# Substitutions in a minibinder against a bacterial PIN domain-containing protein

Target, a bacterial PIN domain-containing protein: MATYLDTNYLVRFLTKDIKVQAETAKKIIENDKIYIANIVLAEVVYILETHYKANKKELCNVLISLIKQPNVSTSSFVPLSLNIYKNERVSFYDSLLLAEVLNSKSQLKSFDKKLLKTHSKYK

Starting binder: MNEEFEYNSMKLAIRIIAREAGRKGGSPLKKELRELVSAYVDEFPDPEKKKIALEVLYEVAEEAEKKGEPKLAKVIKEVIKELDEKLES

The two are predicted to dock like this:
């Protein structure tokens, strides 16, 4: 049975800005089978970058290493989405879309030329 | 947690604390940074993992000096010194 984390649970764990909540979250994340939903990942990226001013590449490295834990699961295309986000000038929402399209080997239609160019680079 | 995550997480947390202190002044930074590092060190009794914490602290202090933030660098170096003294006792 998987334990889902909400956005604030993960934010407390990563930033440690509220010590008691960070310690509580750490215990759960270390001891449970964890699932991180795509919407939660997207919200965490947004909050850490906009509120906490986290560096994009450093944030990506943290998230990539977190989901490598054997007890932590995500959608199968999330590792690819984080790699795209780390290395490309696209939003994290666009990186999730690209990774899902690439993983399913599907077509992408968009009016955004940058998004289409990025898709072609990883296709 | 694997070592890659602990290194990356420690680095992220230290930079967040340093950024907040740069906006609010240095006095609360030393206390918060000391508490974060102490929690990290207690979590990693392995000497190699304590070395990782020290490496991250040195790296952030060096970056603060390069950015012209000498007060931040000094506070971080004081925390490093306190950590080394604790290990020697």
């Amino acid at each position: 049975m998987a334990t889902y984390l909400d956005t604030n649970y993960l934010v407390r764990f990563l930033t440690k800005d509220i010590k008691v909540q960070a310690e509580t979250a750490k215990k759960i994340i270390e001891n449970d089978k964890i699932y991180i939903a795509n919407i939660v990942l997207a919200e965490v990226v947004y909050i850490l970058e906009t509120h906490y001013k986290a560096n994009k590449k450093e944030l990506c490295n943290v998230l990539i290493s977190l989901i490598k834990q054997p007890n932590v699961s995500t959608s199968s295309f999330v590792p690819l989405s984080l790699n795209i986000y780390k290395n490309e000038r696209v939003s994290f929402y666009d990186s999730l879309l690209l990774a899902e399209v690439l993983n399913s080997k599907s077509q992408l239609k968009s009016f955004d030329k940058k998004l289409l160019k990025t898709h072609s680079k990883y296709k | 947690m694997n070592e890659e995550f602990e290194y990356n997480s420690m680095k992220l947390a230290i930079r967040i604390i340093a950024r907040e202190a740069g906006r609010k002044g240095g006095s609360p930074l030393k206390k918060e940074l000391r508490e974060l590092v102490s929690a990290y060190v207690d979590e990693f009794p392995d000497p190699e993992k304590k070395k990782i914490a020290l490496e991250v602290l040195y790296e952030v202090a060096e970056e603060a000096e390069k950015k012209g933030e000498p007060k931040l660098a000094k506070v971080i170096k004081e925390v490093i010194k306190e950590l080394d003294e604790k290990l020697e006792s």

All structures and changes in binding described here come from computation, not measurement.

## Helix 2 and the start of helix 1

The first mutant carries Asp42Glu, at a binder position in helix 2 that makes no lasting contact with the target. Predicted affinity is essentially unchanged, and the starting design remains the running best. The longer glutamate keeps the same charge and also fails to engage the target.

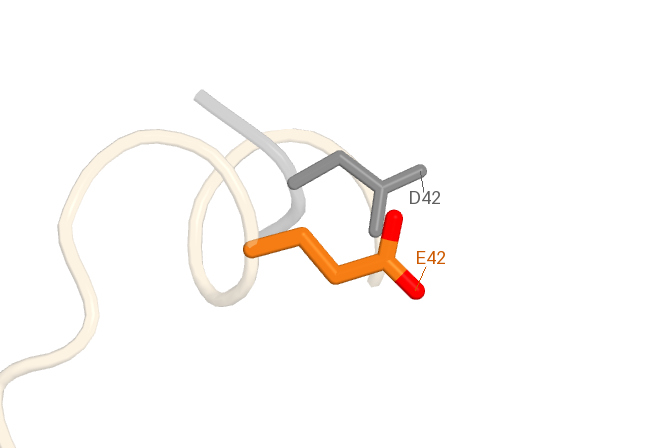
Asp42Glu, with the old side chain in gray and the new one in orange; target residues, blue in the close-ups, are too distant to appear here. Throughout, dashed lines are the polar contacts of just the one model drawn; only those that persist from model to model count as bonds in the text.

Glu4Lys replaces a helix 1 residue that rests against target Ser65 and forms a salt bridge with target Lys68. The mutant underperforms in silico and is set aside. Its binding position is uncertain, but the charge reversal plausibly turns attraction to target Lys68 into repulsion.

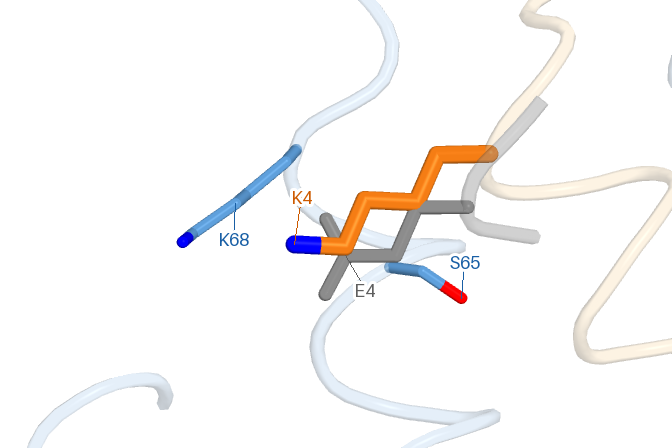
Glu4Lys with target Ser65 and Lys68.

Phe5Leu, Asn8Leu, Met10Leu and Asp42Glu are tested together. Binder Phe5 lies against target Phe13, Leu14, Val62, Ser65 and Leu66, while binder Asn8 touches target Asn61 and Val62 and hydrogen-bonds to the Asn61 backbone. Binder Met10 and Asp42 have no stable contacts. Predicted affinity increases, making this the running best.

Binder Leu5 contacts target Phe13, Ser65, Leu66 and Gln69, with a backbone hydrogen bond to Ser65. Leu8 keeps its predecessor's neighbors without the hydrogen bond, Leu10 grazes target Lys16, and Glu42 nears the similarly charged target Glu23. Binder Ser9 and Leu12 gain target Phe13 and Leu14, respectively, while Glu4 loses its salt bridge. The leucines may seat helix 1 better on this nonpolar surface, though their individual effects cannot be separated.

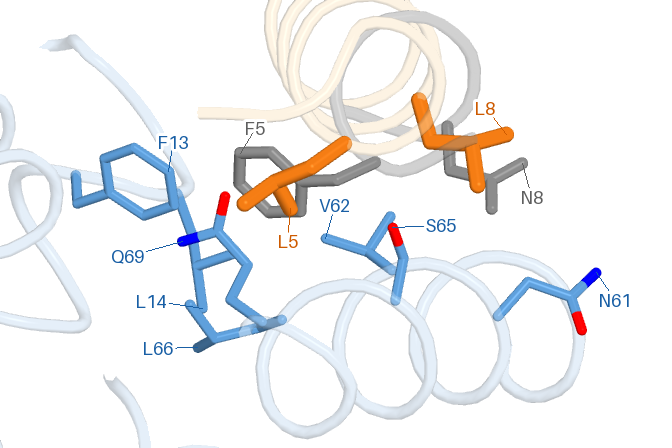
Phe5Leu and Asn8Leu with target Phe13, Leu14, Asn61, Val62, Ser65, Leu66 and Gln69.

## Along helix 1

Ala13Asn enlarges a binder residue that sits against target Lys16. The substitution is predicted to impair binding and is dropped. The asparagine hydrogen-bonds to the backbone of target Leu14, but binder Asn2 loses its bond to target Gln69 and binder Leu5 leaves target Phe13. The larger side chain may displace the helix at a cost the new bond cannot repay.

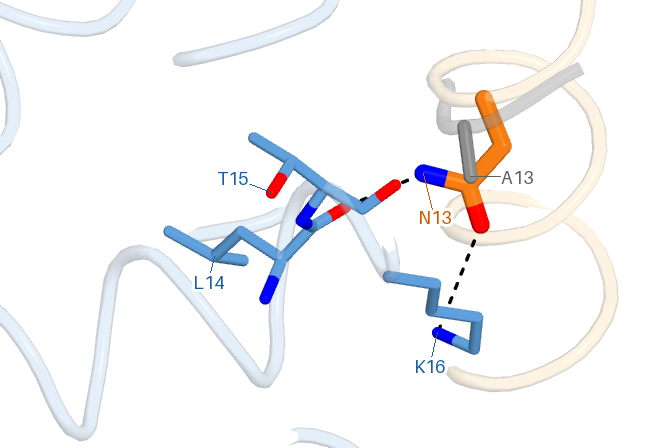
Ala13Asn with target Leu14, Thr15 and Lys16.

Leu5Ile and Ala13Asp alter the binder's contacts with the target Phe13 patch and target Lys16, respectively. Predicted affinity decreases sharply, so neither is retained. No reliable complex emerges. Isoleucine branches close to the backbone and may fit poorly, while aspartate could crowd position 13 as asparagine seems to.

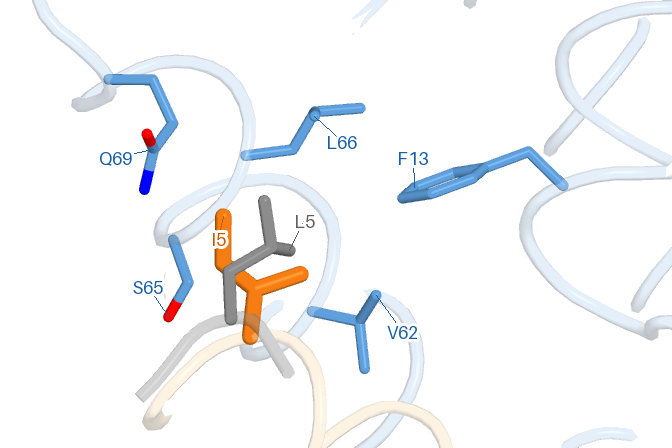
Leu5Ile with target Phe13, Val62, Ser65, Leu66 and Gln69.

The next mutant combines Glu6Arg, Leu10Asp, Leu12Tyr and Glu42Lys. Binder Glu6 and Glu42 lie near the acidic target Glu30 and Glu23, respectively. Binder Leu10 brushes target Lys16, and binder Leu12 meets target Leu14, Glu58 and Val62. The mutant underperforms by a wide margin in silico and is discarded. With no dependable model of the complex, the cause is unresolved, but changes that look electrostatically favorable are not enough here.

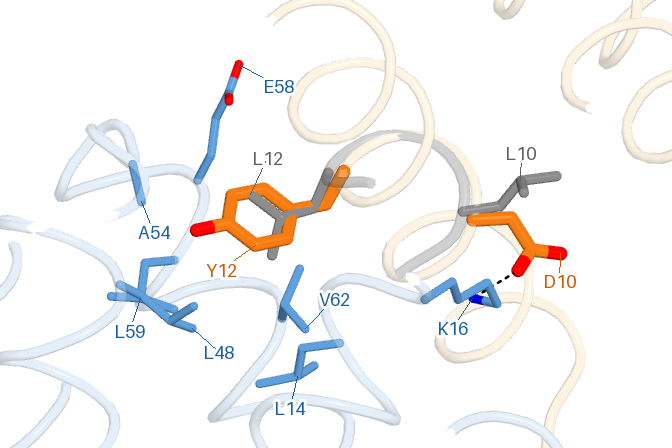
Leu12Tyr and Leu10Asp with target Leu14, Lys16, Leu48, Ala54, Glu58, Leu59 and Val62.

Arg15Asn replaces a binder arginine that leans on target Glu58 and forms a salt bridge with it. Predicted affinity increases, and the mutant becomes the running best. Asn15 hydrogen-bonds to the same glutamate, and a salt bridge appears between binder Glu43 and target Lys26. A short polar side chain may satisfy target Glu58 without the cost of immobilizing a long, flexible one.

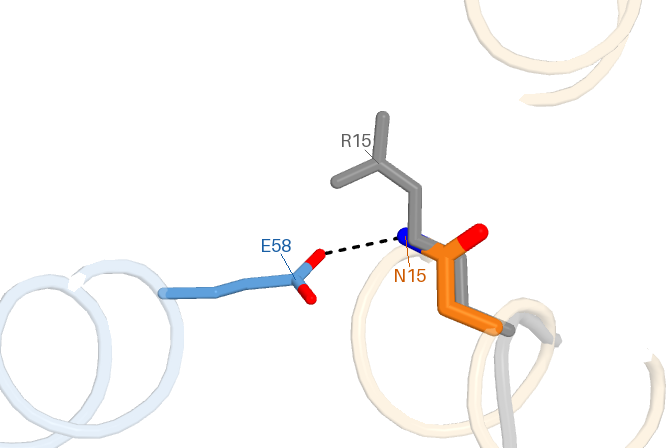
Arg15Asn with target Glu58.

## Around target Lys16 and Lys19

Ala13Lys and Tyr40Phe change the binder alanine beside target Lys16 and a helix 2 tyrosine that skims target Lys26. The pair is predicted to impair binding severely and is not kept. Binder Lys13 touches target Thr15 and Lys16, bringing positive charges together, while Phe40 has no consistent partner. Binder Asn2 and Leu5 again lose target Gln69 and Phe13, suggesting displacement of the helix.

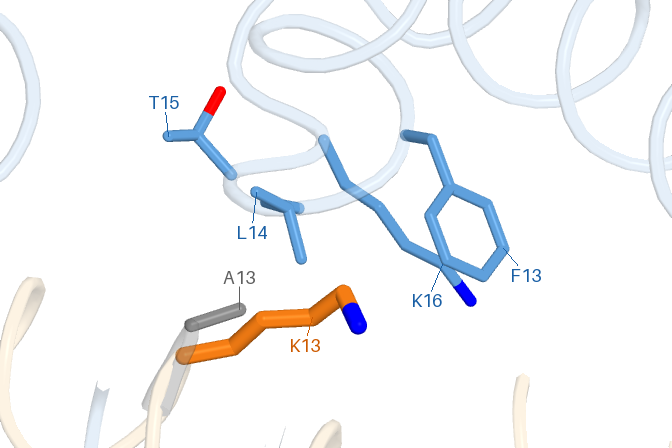
Ala13Lys with target Phe13, Leu14, Thr15 and Lys16.

Ala13Leu, Arg19Leu, Leu36Gln and Lys49Glu follow as one mutant. Binder Ala13 and Leu36 both touch target Lys16, binder Arg19 touches target Lys53, and binder Lys49 lies near the positive charge of target Lys26. A large decrease in predicted affinity leaves the running best in place. Leu13 contacts target Thr15 and Lys16, and Leu19 stays on target Lys53, but Gln36 and Glu49 are disengaged. The bonds from binder Asn2 to target Gln69 also disappear. Bulk at position 13 is one possible cause among several.

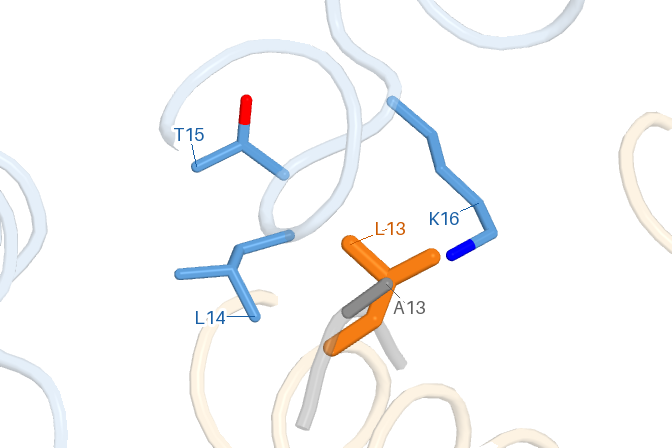
Ala13Leu with target Leu14, Thr15 and Lys16.

Glu35Arg reverses the charge of a binder residue that forms a salt bridge with target Lys19. The mutant performs about as well as the running best in silico and is not adopted. The arginine only brushes target Lys16 and Asp17, and several helix 1 contacts shift. The original salt bridge apparently contributes little, or those shifts offset its loss.

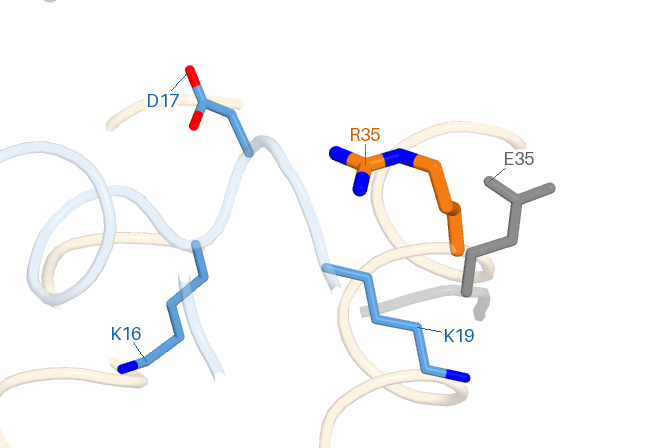
Glu35Arg with target Lys16, Asp17 and Lys19.

## The binder's N-terminal end

Met1Leu, Leu5Phe, Ala13Tyr and Leu36Met are introduced together. Binder Met1 contacts target Phe13, Lys26 and Glu30, binder Leu5 occupies the patch around target Phe13 and Leu66, and binder Ala13 and Leu36 adjoin target Lys16. Predicted affinity decreases greatly, and the set is dropped. Leu1 trades target Lys26 for Gln69, Phe5 keeps most of the leucine's contacts, Tyr13 stays on target Lys16, and Met36 loses touch. Binder Asn2 and Ser9 also let go of the target, possibly because the added rings shift helix 1.

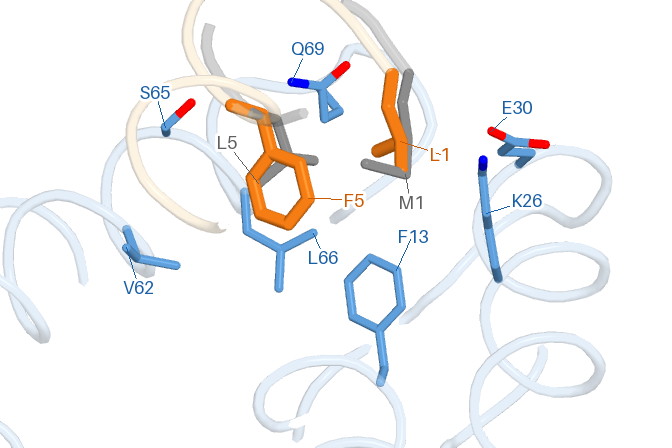
Leu5Phe and Met1Leu with target Phe13, Lys26, Glu30, Val62, Ser65, Leu66 and Gln69.

Leu5Met and Tyr40Phe revisit the binder leucine that bonds through the backbone to target Ser65 and the tyrosine at the edge of target Lys26. This mutant underperforms in silico and goes no further. Met5 still meets target Phe13, Ser65 and Leu66, but the backbone bond is gone, and Phe40 is disengaged. Binder Asn2 and Ser9 lose target Gln69 and Phe13. Leucine's shape may matter as well as its hydrophobicity, although Tyr40Phe could contribute.

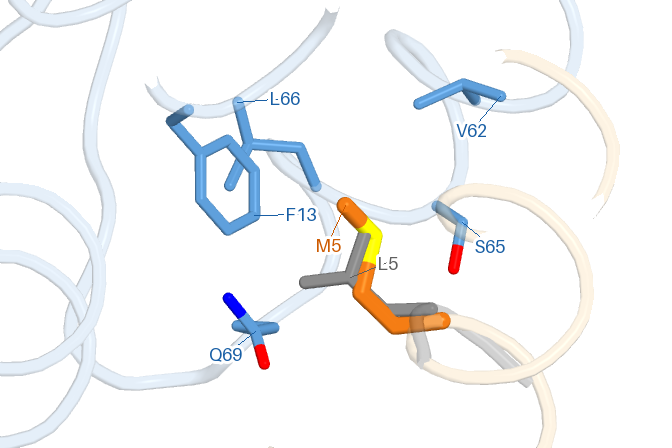
Leu5Met with target Phe13, Val62, Ser65, Leu66 and Gln69.

Another mutant carries Asn2His, Glu4His, Leu5Asp and Glu35Gln. Binder Asn2 hydrogen-bonds to target Gln69, Glu4 grazes target Ser65, Leu5 covers target Phe13 and Leu66, and Glu35 pairs with target Lys19. The combination is predicted to impair binding strongly and is rejected. The binder cannot be placed with confidence. Forcing a charged aspartate against nonpolar residues is a plausible cause, though it is not tested alone.

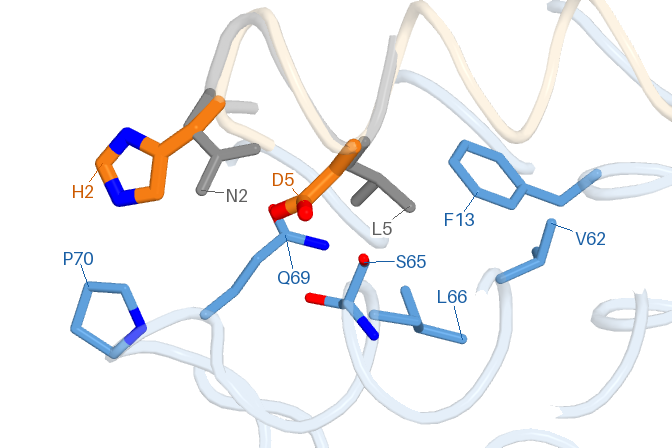
Leu5Asp and Asn2His with target Phe13, Val62, Ser65, Leu66, Gln69 and Pro70.

## Later turns of helix 1 and the end of helix 2

Leu12Tyr is paired with Arg19Ile. Binder Leu12 sits among target Leu14, Glu58, Leu59 and Val62, and binder Arg19 rests on target Lys53. Predicted affinity decreases steeply, so the running best stands. Tyr12 reaches further, to target Leu48 and Ala54, whereas Ile19 only skims target Tyr52 and Lys53. The ring may be too large despite its added contacts, or the isoleucine too short.

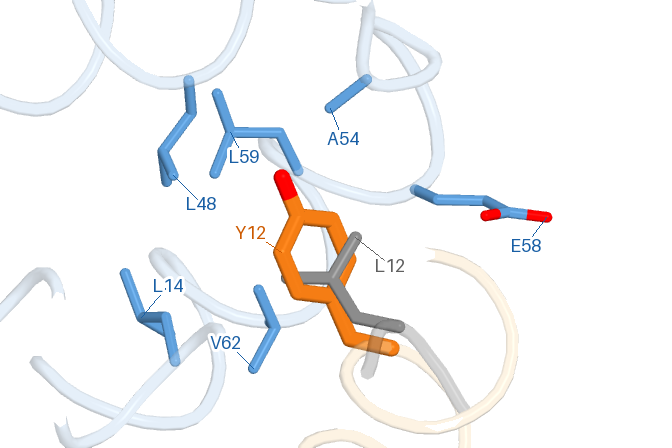
Leu12Tyr with target Leu14, Leu48, Ala54, Glu58, Leu59 and Val62.

Arg19Lys and Glu43Phe change the binder's contact with target Lys53 and a loop residue that forms a salt bridge with target Lys26. The mutant outperforms the running best in silico and takes its place. Binder Lys19 keeps its contact and adds a hydrogen bond to the backbone of target Lys53. Binder Phe43 lies across target Lys19, Val20 and Glu23, and helix 1 gains contacts with target Thr15, Lys16 and Glu58. The ring probably covers the valine and the nonpolar stems of its charged neighbors, but either substitution could drive the gain.

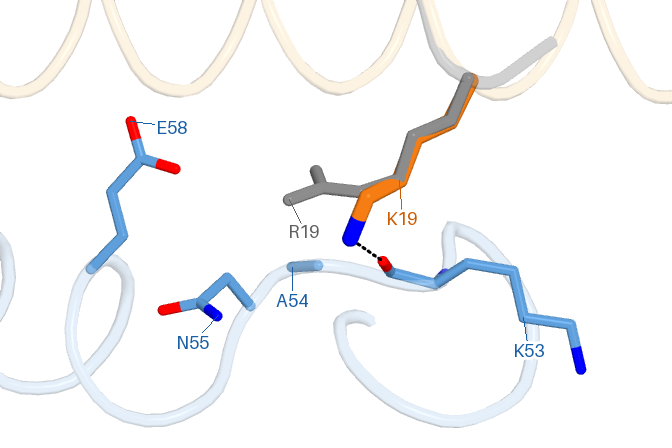
Arg19Lys with target Lys53, Ala54, Asn55 and Glu58.

Leu10Phe and Leu12Arg replace binder leucines that contact target Lys16 and target Leu14, Glu58 and Val62, respectively. Binding is predicted to be greatly impaired, and both leucines stay. The resulting complex is poorly defined. Arginine may be too long and polar for the site at position 12, even with target Glu58 nearby, and the effect of Phe10 is unknown.

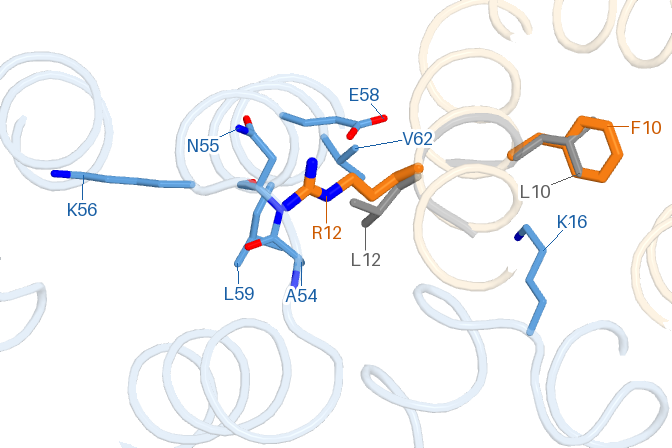
Leu12Arg and Leu10Phe, overlaid on the earlier design's pose, with target Lys16, Ala54, Glu58, Leu59 and Val62.

Ala39Asp changes a helix 2 residue that touches target Lys19. Predicted affinity decreases, and the alanine is retained. The aspartate forms a salt bridge with that lysine, but binder Leu10, Ala13 and Phe44 lose target Lys16, Thr15 and Lys27, respectively. Accommodating the charged group seems to loosen the surrounding fit.

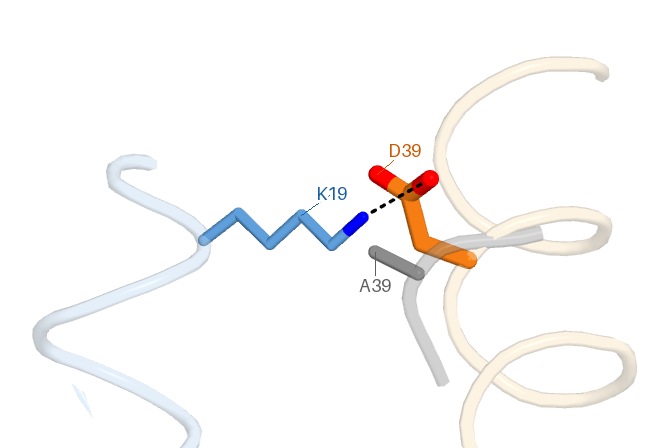
Ala39Asp with target Lys19.

## Beside target Phe13 to Lys16

Ala13Arg and Phe44Ala alter the binder alanine against target Thr15 and Lys16 and a loop phenylalanine against target Glu23 and Lys27. The mutant substantially underperforms in silico and is set aside. Binder Arg13 hydrogen-bonds to the backbone of target Phe13 and Leu14 but brings its charge near target Lys16. Ala44 is out of contact, and binder Ser9, Leu10 and Leu12 each lose packing. Crowding, repulsion and removal of the ring may all contribute.

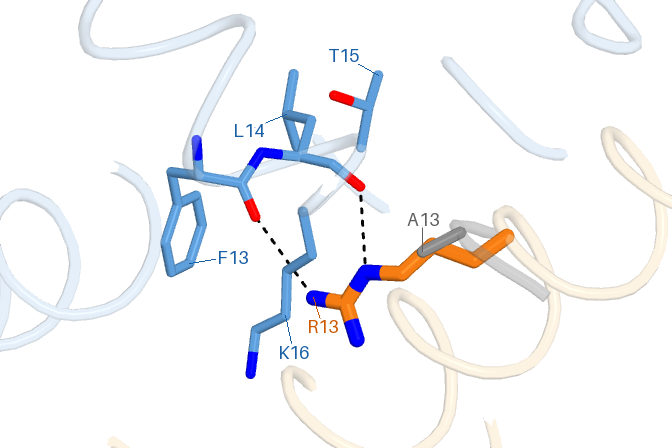
Ala13Arg with target Phe13, Leu14, Thr15 and Lys16.

Glu4Asp and Ser9Trp replace a binder glutamate that grazes target Ser65 and a serine against target Phe13. Predicted affinity decreases markedly, and neither is carried forward. Asp4 remains peripheral, while Trp9 touches target Leu14 and hydrogen-bonds to the backbone of target Phe13. Binder Asn2, Leu5 and Leu10 lose target Gln69, Phe13 and Lys16, suggesting that the bulky ring pushes the helix out of place.

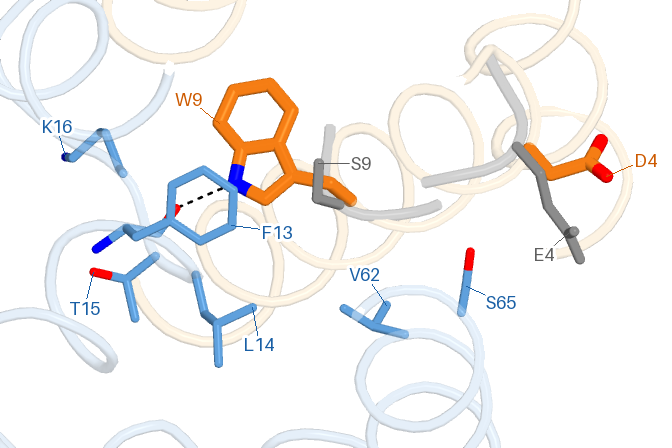
Ser9Trp and Glu4Asp with target Phe13, Leu14, Thr15, Lys16, Val62 and Ser65.

## The complete interface

The best design overall carries Phe5Leu, Asn8Leu, Met10Leu, Arg15Asn, Arg19Lys, Asp42Glu and Glu43Phe. It far outperforms the starting design in silico, and its interface is modelled with confidence.

Final binder: MNEELEYLSLKLAINIIAKEAGRKGGSPLKKELRELVSAYVEFFPDPEKKKIALEVLYEVAEEAEKKGEPKLAKVIKEVIKELDEKLES

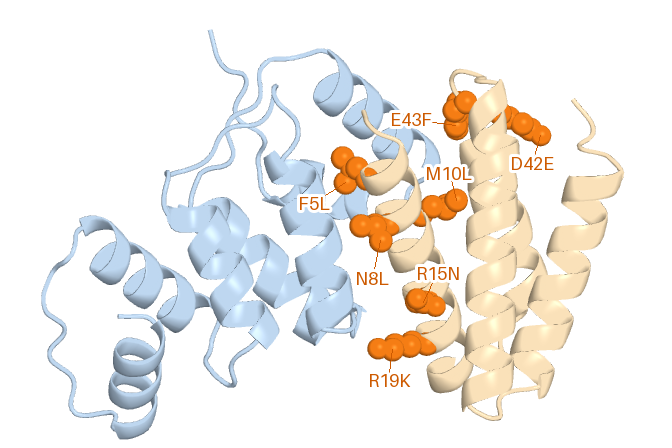
The final complex, with the target in pale blue, the binder in pale orange and side chains that differ from the start as orange spheres.

The predictions favor a helix lying closely along the target's nonpolar surface at Phe13, Leu14, Val62 and Leu66. Leucines at binder positions 5 and 12 cover it, supported by Leu8 and Leu10 and by the backbone bond from binder Asn2 to target Gln69. Small residues are preferred at binder positions 9, 13 and 39, most clearly alanine at 13 and 39, where single substitutions lower predicted affinity.

At the edges, the predictions favor a short polar asparagine at binder position 15 for target Glu58. The best design also has lysine at 19 for the backbone of target Lys53, and phenylalanines at 43 and 44 over the target helix running from Lys19 to Lys27, although these are never tested individually.

The predictions argue against bulk at the small positions, charged or aromatic replacements for binder Leu5 and Leu12, and lysine at binder position 4, near target Lys68. An added hydrogen bond or salt bridge is not expected to help if it costs the close fit of helix 1.